Designing a minibinder against a Pasteurellaceae single-stranded DNA-binding protein

This site poses a problem of mixed chemistry. On the single-stranded DNA-binding protein from Pasteurellaceae, strands and loops set aliphatic and aromatic side chains among charged ones, and a binder has to cover the greasy surface without burying polar groups unpaired. All structures and binding changes here are computed predictions, not measurements.

Target sequence: MSNQNLEQYLLKVQIFPTSRIDERSGISEKNGKEWFIRTQEAYIDLSGQFPVQVKIPLGRDQVPYGAGHYYLGIFL

The starting binder, 88 residues long: MSEKAERIFKKLEKIFAAMGFRPEGKPSPGKPLGGIIREVLDEIVEEFSDEKDKKKVEKAVKEFKKAKNKALAFLALQEVIDEIIAEQ

In silico complex, binder last:
């Protein structure tokens, strides 16, 4: 367990029960293939300031993340 | 939205996963994926042919590579890319 200030390496992310799923899709004019982009609404807390909305990437068939608290980033 | 945008978003998803997004209380992933992240960032830069757009993305990638907090730098990179794509 590191004794370091973890805030400089990680972001705390919160997903609410009311977080929305944004889906965008269409047909490419160039080759007729479908394209698809999917994100989940989440929020970060920047050191006690008001929350900032962020977009969590989702795969086409990925079950959306449940409400709760998450970390983003690598620490040892 | 275009095929290019989807390709870029898939690359952003790959970087996001490599940065270990996880529920609070779960341990961090076992090893850093820095080499993979660097390769994918270079691929993202190459998706942009307009020199003005490419320079903006290159600057954000450079800042990501320097940053101690990679998660925060990723969100900044994502914002730059979203802005460019939205102006499409």
């Amino acid at each position: 367990m590191s004794n370091q200030n973890l805030e400089q390496y990680l972001l705390k992310v919160q997903i609410f029960p009311t977080s929305r799923i944004d889906e965008r899709s269409g047909i490419s004019e160039k080759n007729g293939k479908e394209w698809f982009i999917r994100t989940q609404e989440a929020y970060i807390d920047l050191s006690g300031q008001f929350p900032v909305q962020v977009k969590i990437p989702l795969g086409r068939d990925q079950v959306p993340y449940g409400a709760g608290h998450y970390y983003l980033g690598i620490f040892l | 939205m275009s095929e290019k945008a989807e390709r870029i978003f898939k690359k952003l998803e790959k970087i996001f996963a490599a940065m270990g997004f996880r529920p609070e209380g779960k341990p961090s992933p076992g090893k850093p994926l820095g080499g993979i992240i660097r390769e994918v960032l270079d691929e993202i830069v190459e998706e942009f042919s307009d020199e003005k757009d490419k320079k903006k993305v290159e600057k954000a990638v450079k800042e990501f590579k320097k940053a101690k907090n990679k998660a925060l730098a990723f969100l900044a990179l994502q914002e730059v890319i979203d802005e460019i794509i939205a102006e499409q």

Each trial mutates the incumbent, the best binder so far. Mutated positions always belong to the binder.

Trial 1. S2->Q + E3->I alters the start of helix 1, where S2 grazes target W35 and E3 rests on target S28 and hydrogen-bonds to N31. Placed in the incumbent, the pair shifts predicted binding unfavorably. Q2 only brushes target E29, I3 finds no steady partner, and binder M1 slips off target W35 and I37. Losing the glutamate's hydrogen bond may help unseat this end.

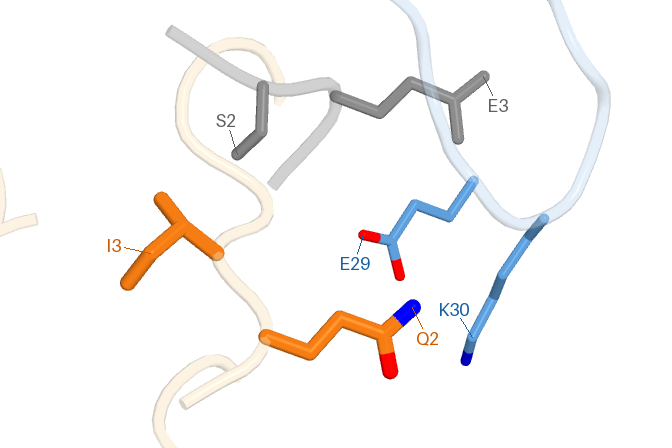
E3->I and S2->Q near target E29 and K30, with the old binder laid onto the new pose; old side chains are gray, new ones orange and target residues blue. Here and below, any dashes link polar atoms that lie close in one sampled model; the description keeps to bonds found in a majority of the models.

Trial 2. F21->R + L75->E replaces a loop phenylalanine nestled among target V13, I56, Y65, Y70 and L72, and a helix 4 leucine against target L11, I44 and V54. The variant is predicted to bind far less strongly. The model cannot place it with confidence, plausibly because both mutations bring charge into hydrophobic surroundings.

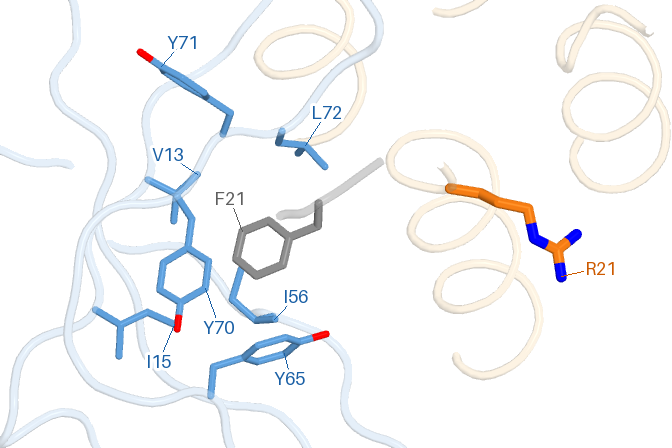
F21->R among target V13, I56, Y65, Y70 and L72, with the variant laid onto the earlier pose.

Trial 3. R22->L + N69->Y + L75->F revisits position 75 and changes two loop residues: R22 lies on target Y71 and bonds to the Y71 and G73 backbone, while N69 bonds to the backbone of target E7, Q8 and L10. Predicted binding roughly holds, and the incumbent stays. F75 reaches target L11, V54, I56 and L72, but L22 keeps only the Y71 backbone bond and Y69 merely leans on target Y9. Added packing may offset lost hydrogen bonds.

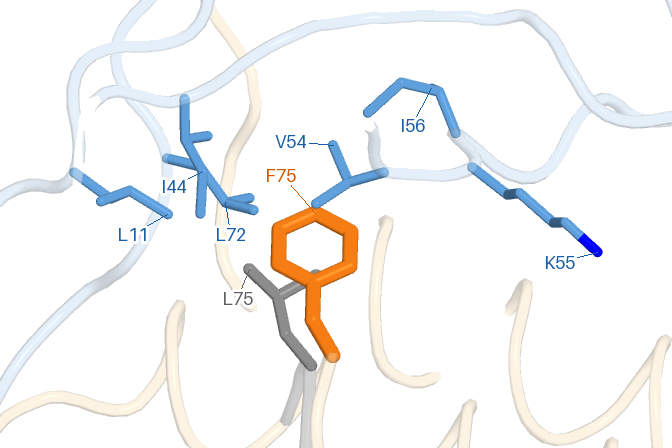
L75->F beside target L11, I44, V54, I56 and L72.

Trial 4. F16->P + E24->V + D82->G removes a helix 1 ring from target I56, P57 and L72, a loop glutamate engaging target K12, H69 and Y71, and a helix 4 salt bridge to target K55. When these enter the incumbent, modelled binding declines sharply. No reliable pose emerges. Proline and glycine both destabilize helices, so the fold may suffer along with the contacts.

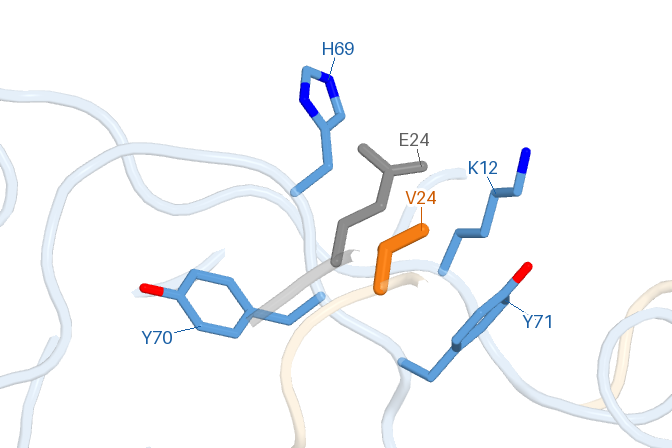
E24->V with target K12, H69, Y70 and Y71.

Trial 5. The binder is altered by M1->Q + G35->E. M1 lies against target R24, W35 and I37, whereas G35 in helix 2 has no steady target contact. The predicted grip loosens. Q1 just grazes target N31, E35 finds no partner, and binder N69 loses several contacts. Giving up methionine's packing could matter in this pose, though the glutamate may act indirectly.

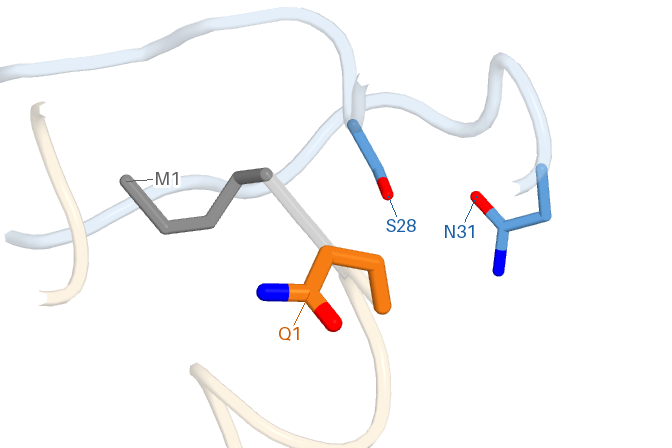
M1->Q near target S28 and N31, with the old binder laid onto the new pose.

Trial 6. E3->K + L72->Q reverses the charge beside target S28 and N31 and makes polar a helix 4 leucine touching target L11. In the incumbent, this moves computed binding in an unfavorable direction. The pose shifts: K3 scarcely reaches target E34, Q72 has no lasting contact, and binder M1 and E6 lose their packing on target W35. Either mutation could be responsible.

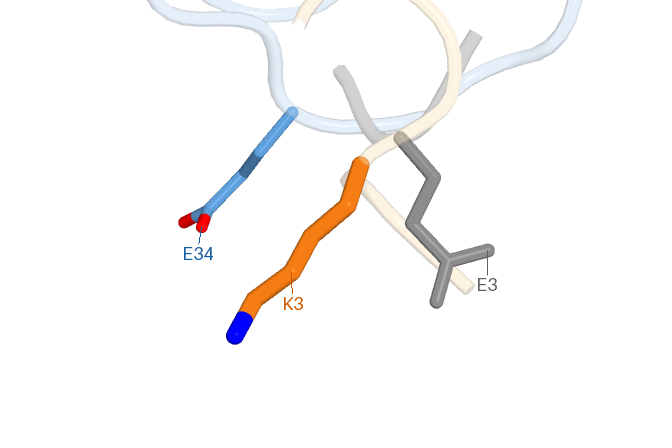
E3->K near target E34, with the old binder laid onto the new pose.

Trial 7. M19->L + S28->P + E83->D changes three sites. M19 in helix 1 covers target L72 and pairs backbones with G73, loop residue S28 touches and hydrogen-bonds to target F75, and E83 has no steady contact. The variant is predicted to bind more strongly and becomes the incumbent. L19 keeps methionine's contacts, P28 brushes target I74, and binder D82 gains a salt bridge to target R24. Proline may stiffen the loop, but no mutation is isolated.

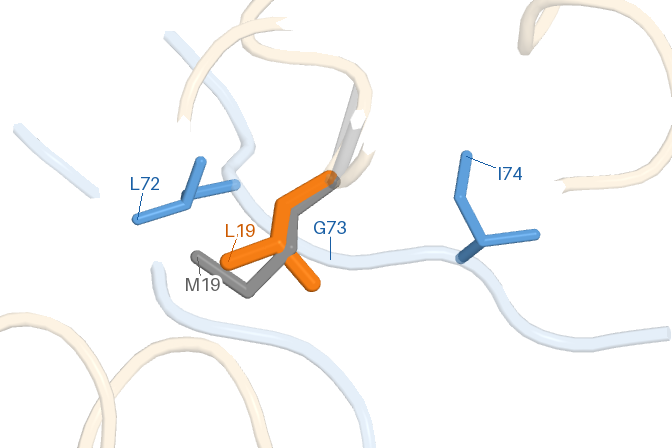
M19->L against target L72, G73 and I74.

Trial 8. L19->A + P23->F shrinks the side chain on target L72 and enlarges the loop residue on target Y70. Predicted binding worsens greatly. A19 touches target I74 instead and loses the G73 backbone bond, as does binder R22, while F23 stays on Y70. Alanine is probably too short to cover L72, and losing proline may slacken the loop.

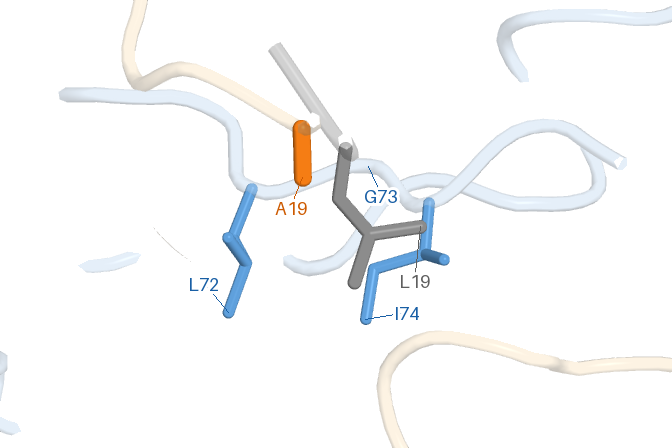
L19->A beside target L72, G73 and I74.

Trial 9. F21->Y + L75->Y adds a hydroxyl to the ring enclosed by target V13, I56, Y65, Y70 and L72, and puts another tyrosine where leucine meets target L11 and V54. With both introduced, expected binding falls steeply. The complex has no dependable pose. Phenylalanine fitted at 75 in trial 3, so a buried hydroxyl at either site is a reasonable suspect.

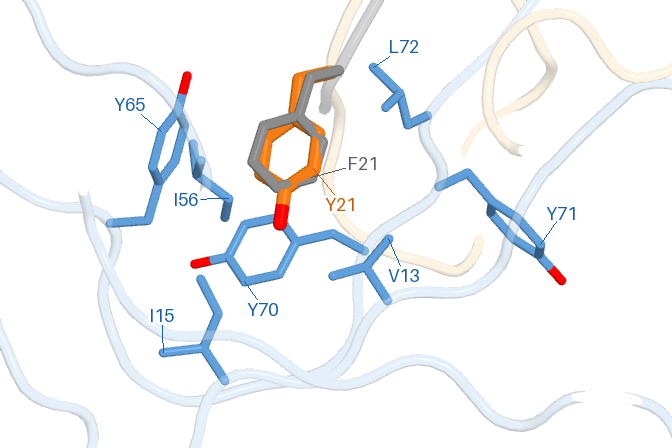
F21->Y among target V13, I15, I56, Y65, Y70 and L72.

Trial 10. The binder receives F9->Y + P32->Y, at a helix 1 ring on target I37 and a loop proline on target I74. Its modelled grip stays about as it was, so neither mutation is kept. Y9 remains on I37, and Y32 spans target I74 and L76. These sites seem open enough to accommodate a hydroxyl.

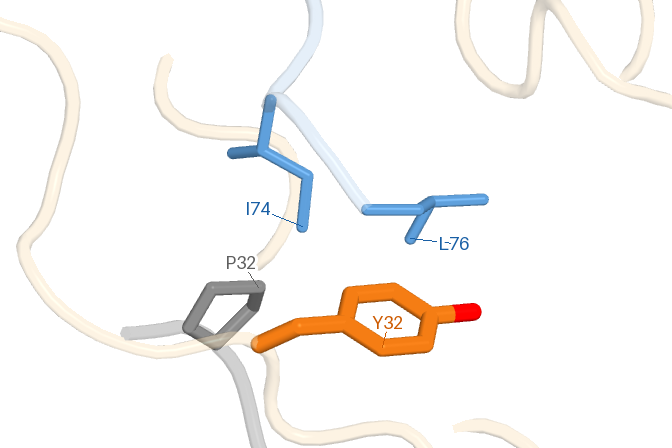
P32->Y with target I74 and L76.

Trial 11. A71->G + L75->F changes helix 4, where A71 touches target L11 and L72 and L75 touches target L11 and V54. The pair shifts predicted binding favorably and is carried forward. G71 largely withdraws, F75 extends to target I56 and L72, and binder F74 settles on target P57. Glycine may make room for the ring, which made the same contacts without a net gain in trial 3, alongside different mutations.

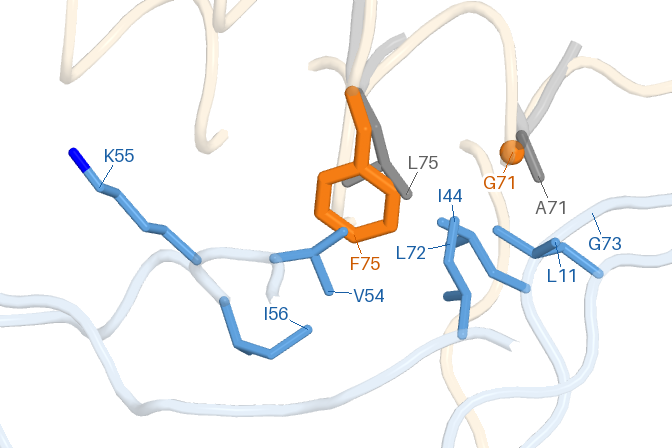
L75->F and A71->G facing target L11, V54, I56 and L72.

Trial 12. S2->P + E13->I replaces the serine grazing target W35 and a helix 1 glutamate bonded to the backbone of target G59. This variant is expected to bind more strongly and takes over as incumbent. P2 packs against W35, binder E3 regains target S28 with a hydrogen bond, and I13 only skims target P57, L58 and G59. Proline suits a helix's first turn and may steady it against the tryptophan, though isoleucine could also contribute.

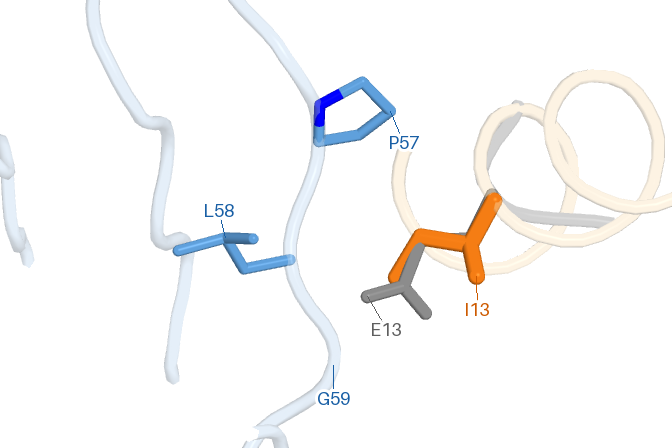
E13->I near target P57, L58 and G59.

Trial 13. M1->G + Q78->K removes a methionine that by now lacks steady contact and a helix 4 glutamine bonded to the backbone of target K55. Computed binding is essentially unchanged, and the incumbent remains. G1 stays free, and K78 lightly touches target T39 and K55. Neither original side chain appears essential in this background.

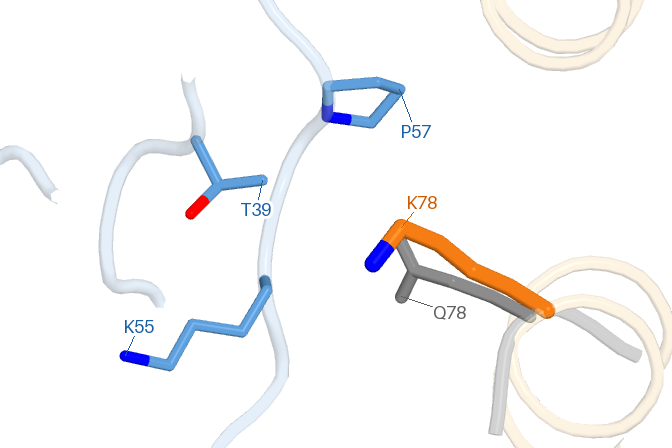
Q78->K near target T39, K55 and P57.

Trial 14. F16->Y + D82->F alters the ring on target I56, P57 and L72 and an aspartate now only brushing target K55. On their introduction, predicted binding declines. Y16 keeps the same neighbors and F82 meets target I37 and T39, but binder E3 and E6 lose hydrogen bonds to target S28 and F36. The extra bulk may displace the start of helix 1.

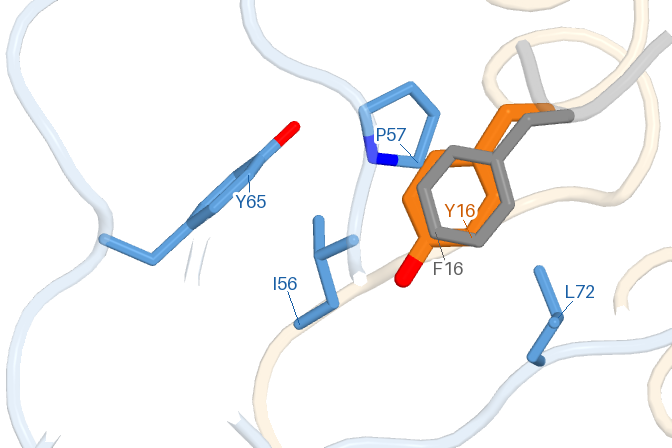
F16->Y with target I56, P57, Y65 and L72.

Trial 15. A5->S + F74->Y adds hydroxyls to a helix 1 alanine just reaching target I37 and to the helix 4 ring on target P57. The predicted grip is about the same, and the pair is not retained. Both contacts persist, suggesting that tyrosine can present the same flat face to the proline.

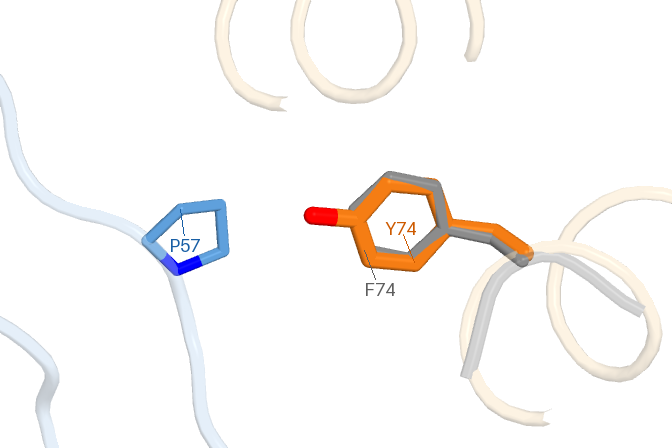
F74->Y against target P57.

Trial 16. K68->S + F74->L shortens a loop lysine that hydrogen-bonds to target Q8 and lies along Q8 and Y9, and replaces the ring on target P57. Together they shift modelled binding very unfavorably. S68 retains only Y9, L74 has no steady contact, and binder F21 loses target I15. Both replacements probably lack the necessary reach.

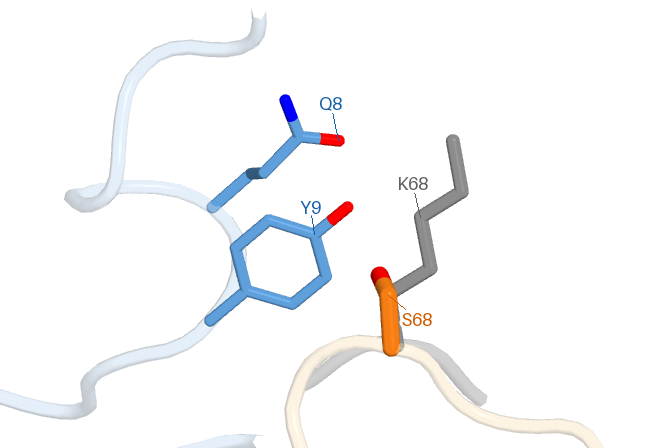
K68->S beside target Q8 and Y9.

Trial 17. E24->L + F74->T changes that ring again, along with the glutamate that lies on target H69 and Y71 and hydrogen-bonds to both. The variant is predicted to bind much less strongly. L24 keeps the H69 backbone bond and adds packing on target Y70, but cannot bond to Y71. T74 leaves target P57, and binder F16 and F21 lose target I56 and I15 respectively, suggesting wider loosening.

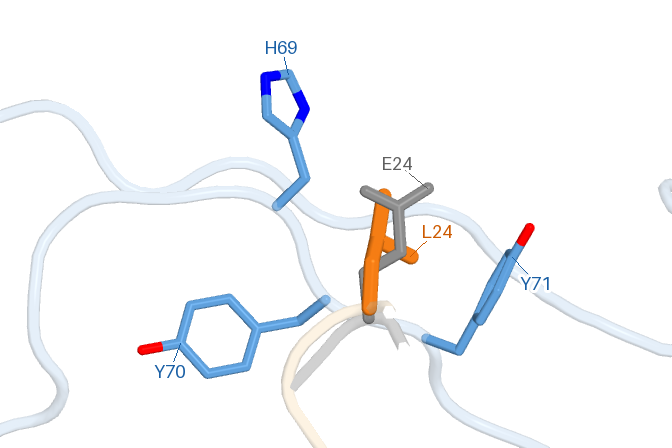
E24->L with target H69, Y70 and Y71.

Trial 18. P2->L + E24->M replaces the proline on target W35 and the same glutamate at target H69 and Y71. Expected binding worsens. L2 still touches W35, and M24 spreads over target K12, H69, Y70 and Y71, again without the Y71 hydrogen bond. Extra packing seems not to repay the loss of that bond, of proline's rigidity, or of both.

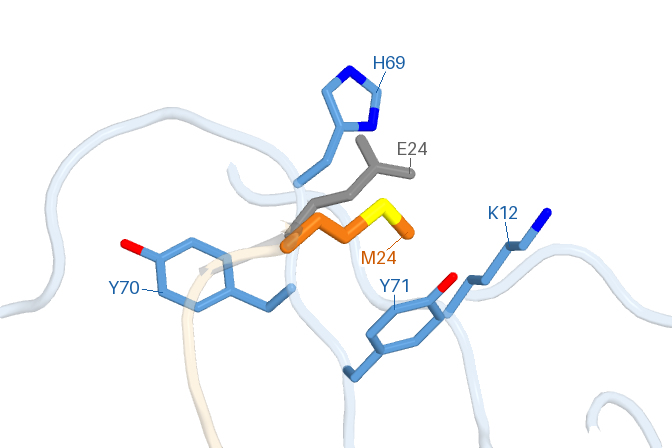
M24, from E24->M, with target K12, H69, Y70 and Y71.

Trial 19. I13->F + F74->H enlarges the residue skimming target P57, L58 and G59 and exchanges the ring on P57 for a smaller, polar one. When they enter the incumbent, predicted binding declines. F13 packs on all three residues, but H74 has no steady contact. That loss may outweigh the new packing, although F13 is never tested separately.

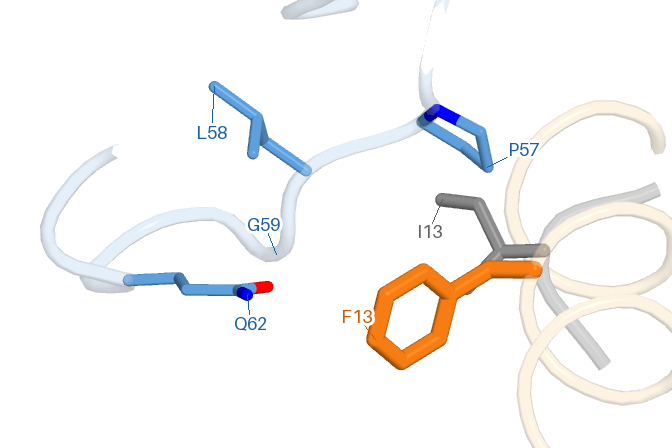
I13->F near target P57, L58, G59 and Q62.

The best design is the incumbent from trial 12, carrying S2->P + E13->I + M19->L + S28->P + A71->G + L75->F + E83->D. It is predicted to bind far better than the start, with a confidently modelled interface.

Final sequence: MPEKAERIFKKLIKIFAALGFRPEGKPPPGKPLGGIIREVLDEIVEEFSDEKDKKKVEKAVKEFKKAKNKGLAFFALQEVIDDIIAEQ

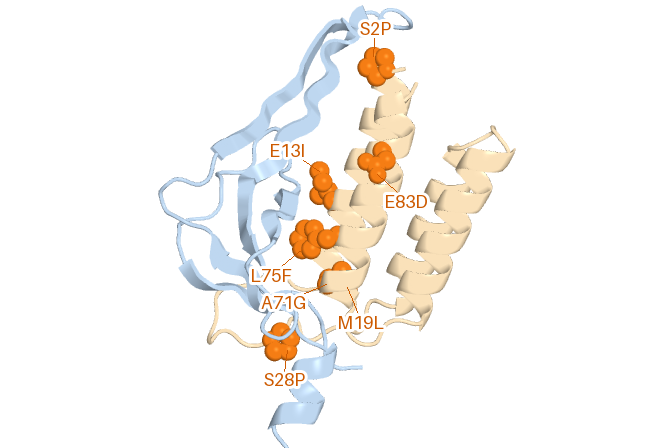
The whole final complex, with the target pale blue, the binder pale orange and side chains that differ from the start as orange spheres.

The predictions favor a hydrophobic center, though every mutation was tested in combination. Binder F16, L19, F21 and F75 converge on target L72, with the three rings also covering target I56. Position 75 does best as phenylalanine alongside glycine at 71, and position 74 wants phenylalanine or tyrosine against target P57. At the edge, binder P2 and E6 rest on target W35, and F9, which tolerates tyrosine, covers target I37.

Around this center, the predictions favor keeping the polar links: binder E3 to target S28, E24 to target Y71, K68 to target Q8, and the backbone pairings of binder L19, R22, E24 and N69 with target G73, Y71, H69 and Q8. They argue against charges or hydroxyls at 21 and 75, proline or tyrosine at 16, alanine at 19, smaller residues at 74, and trading the glutamate's hydrogen bond at 24 for more greasy contact.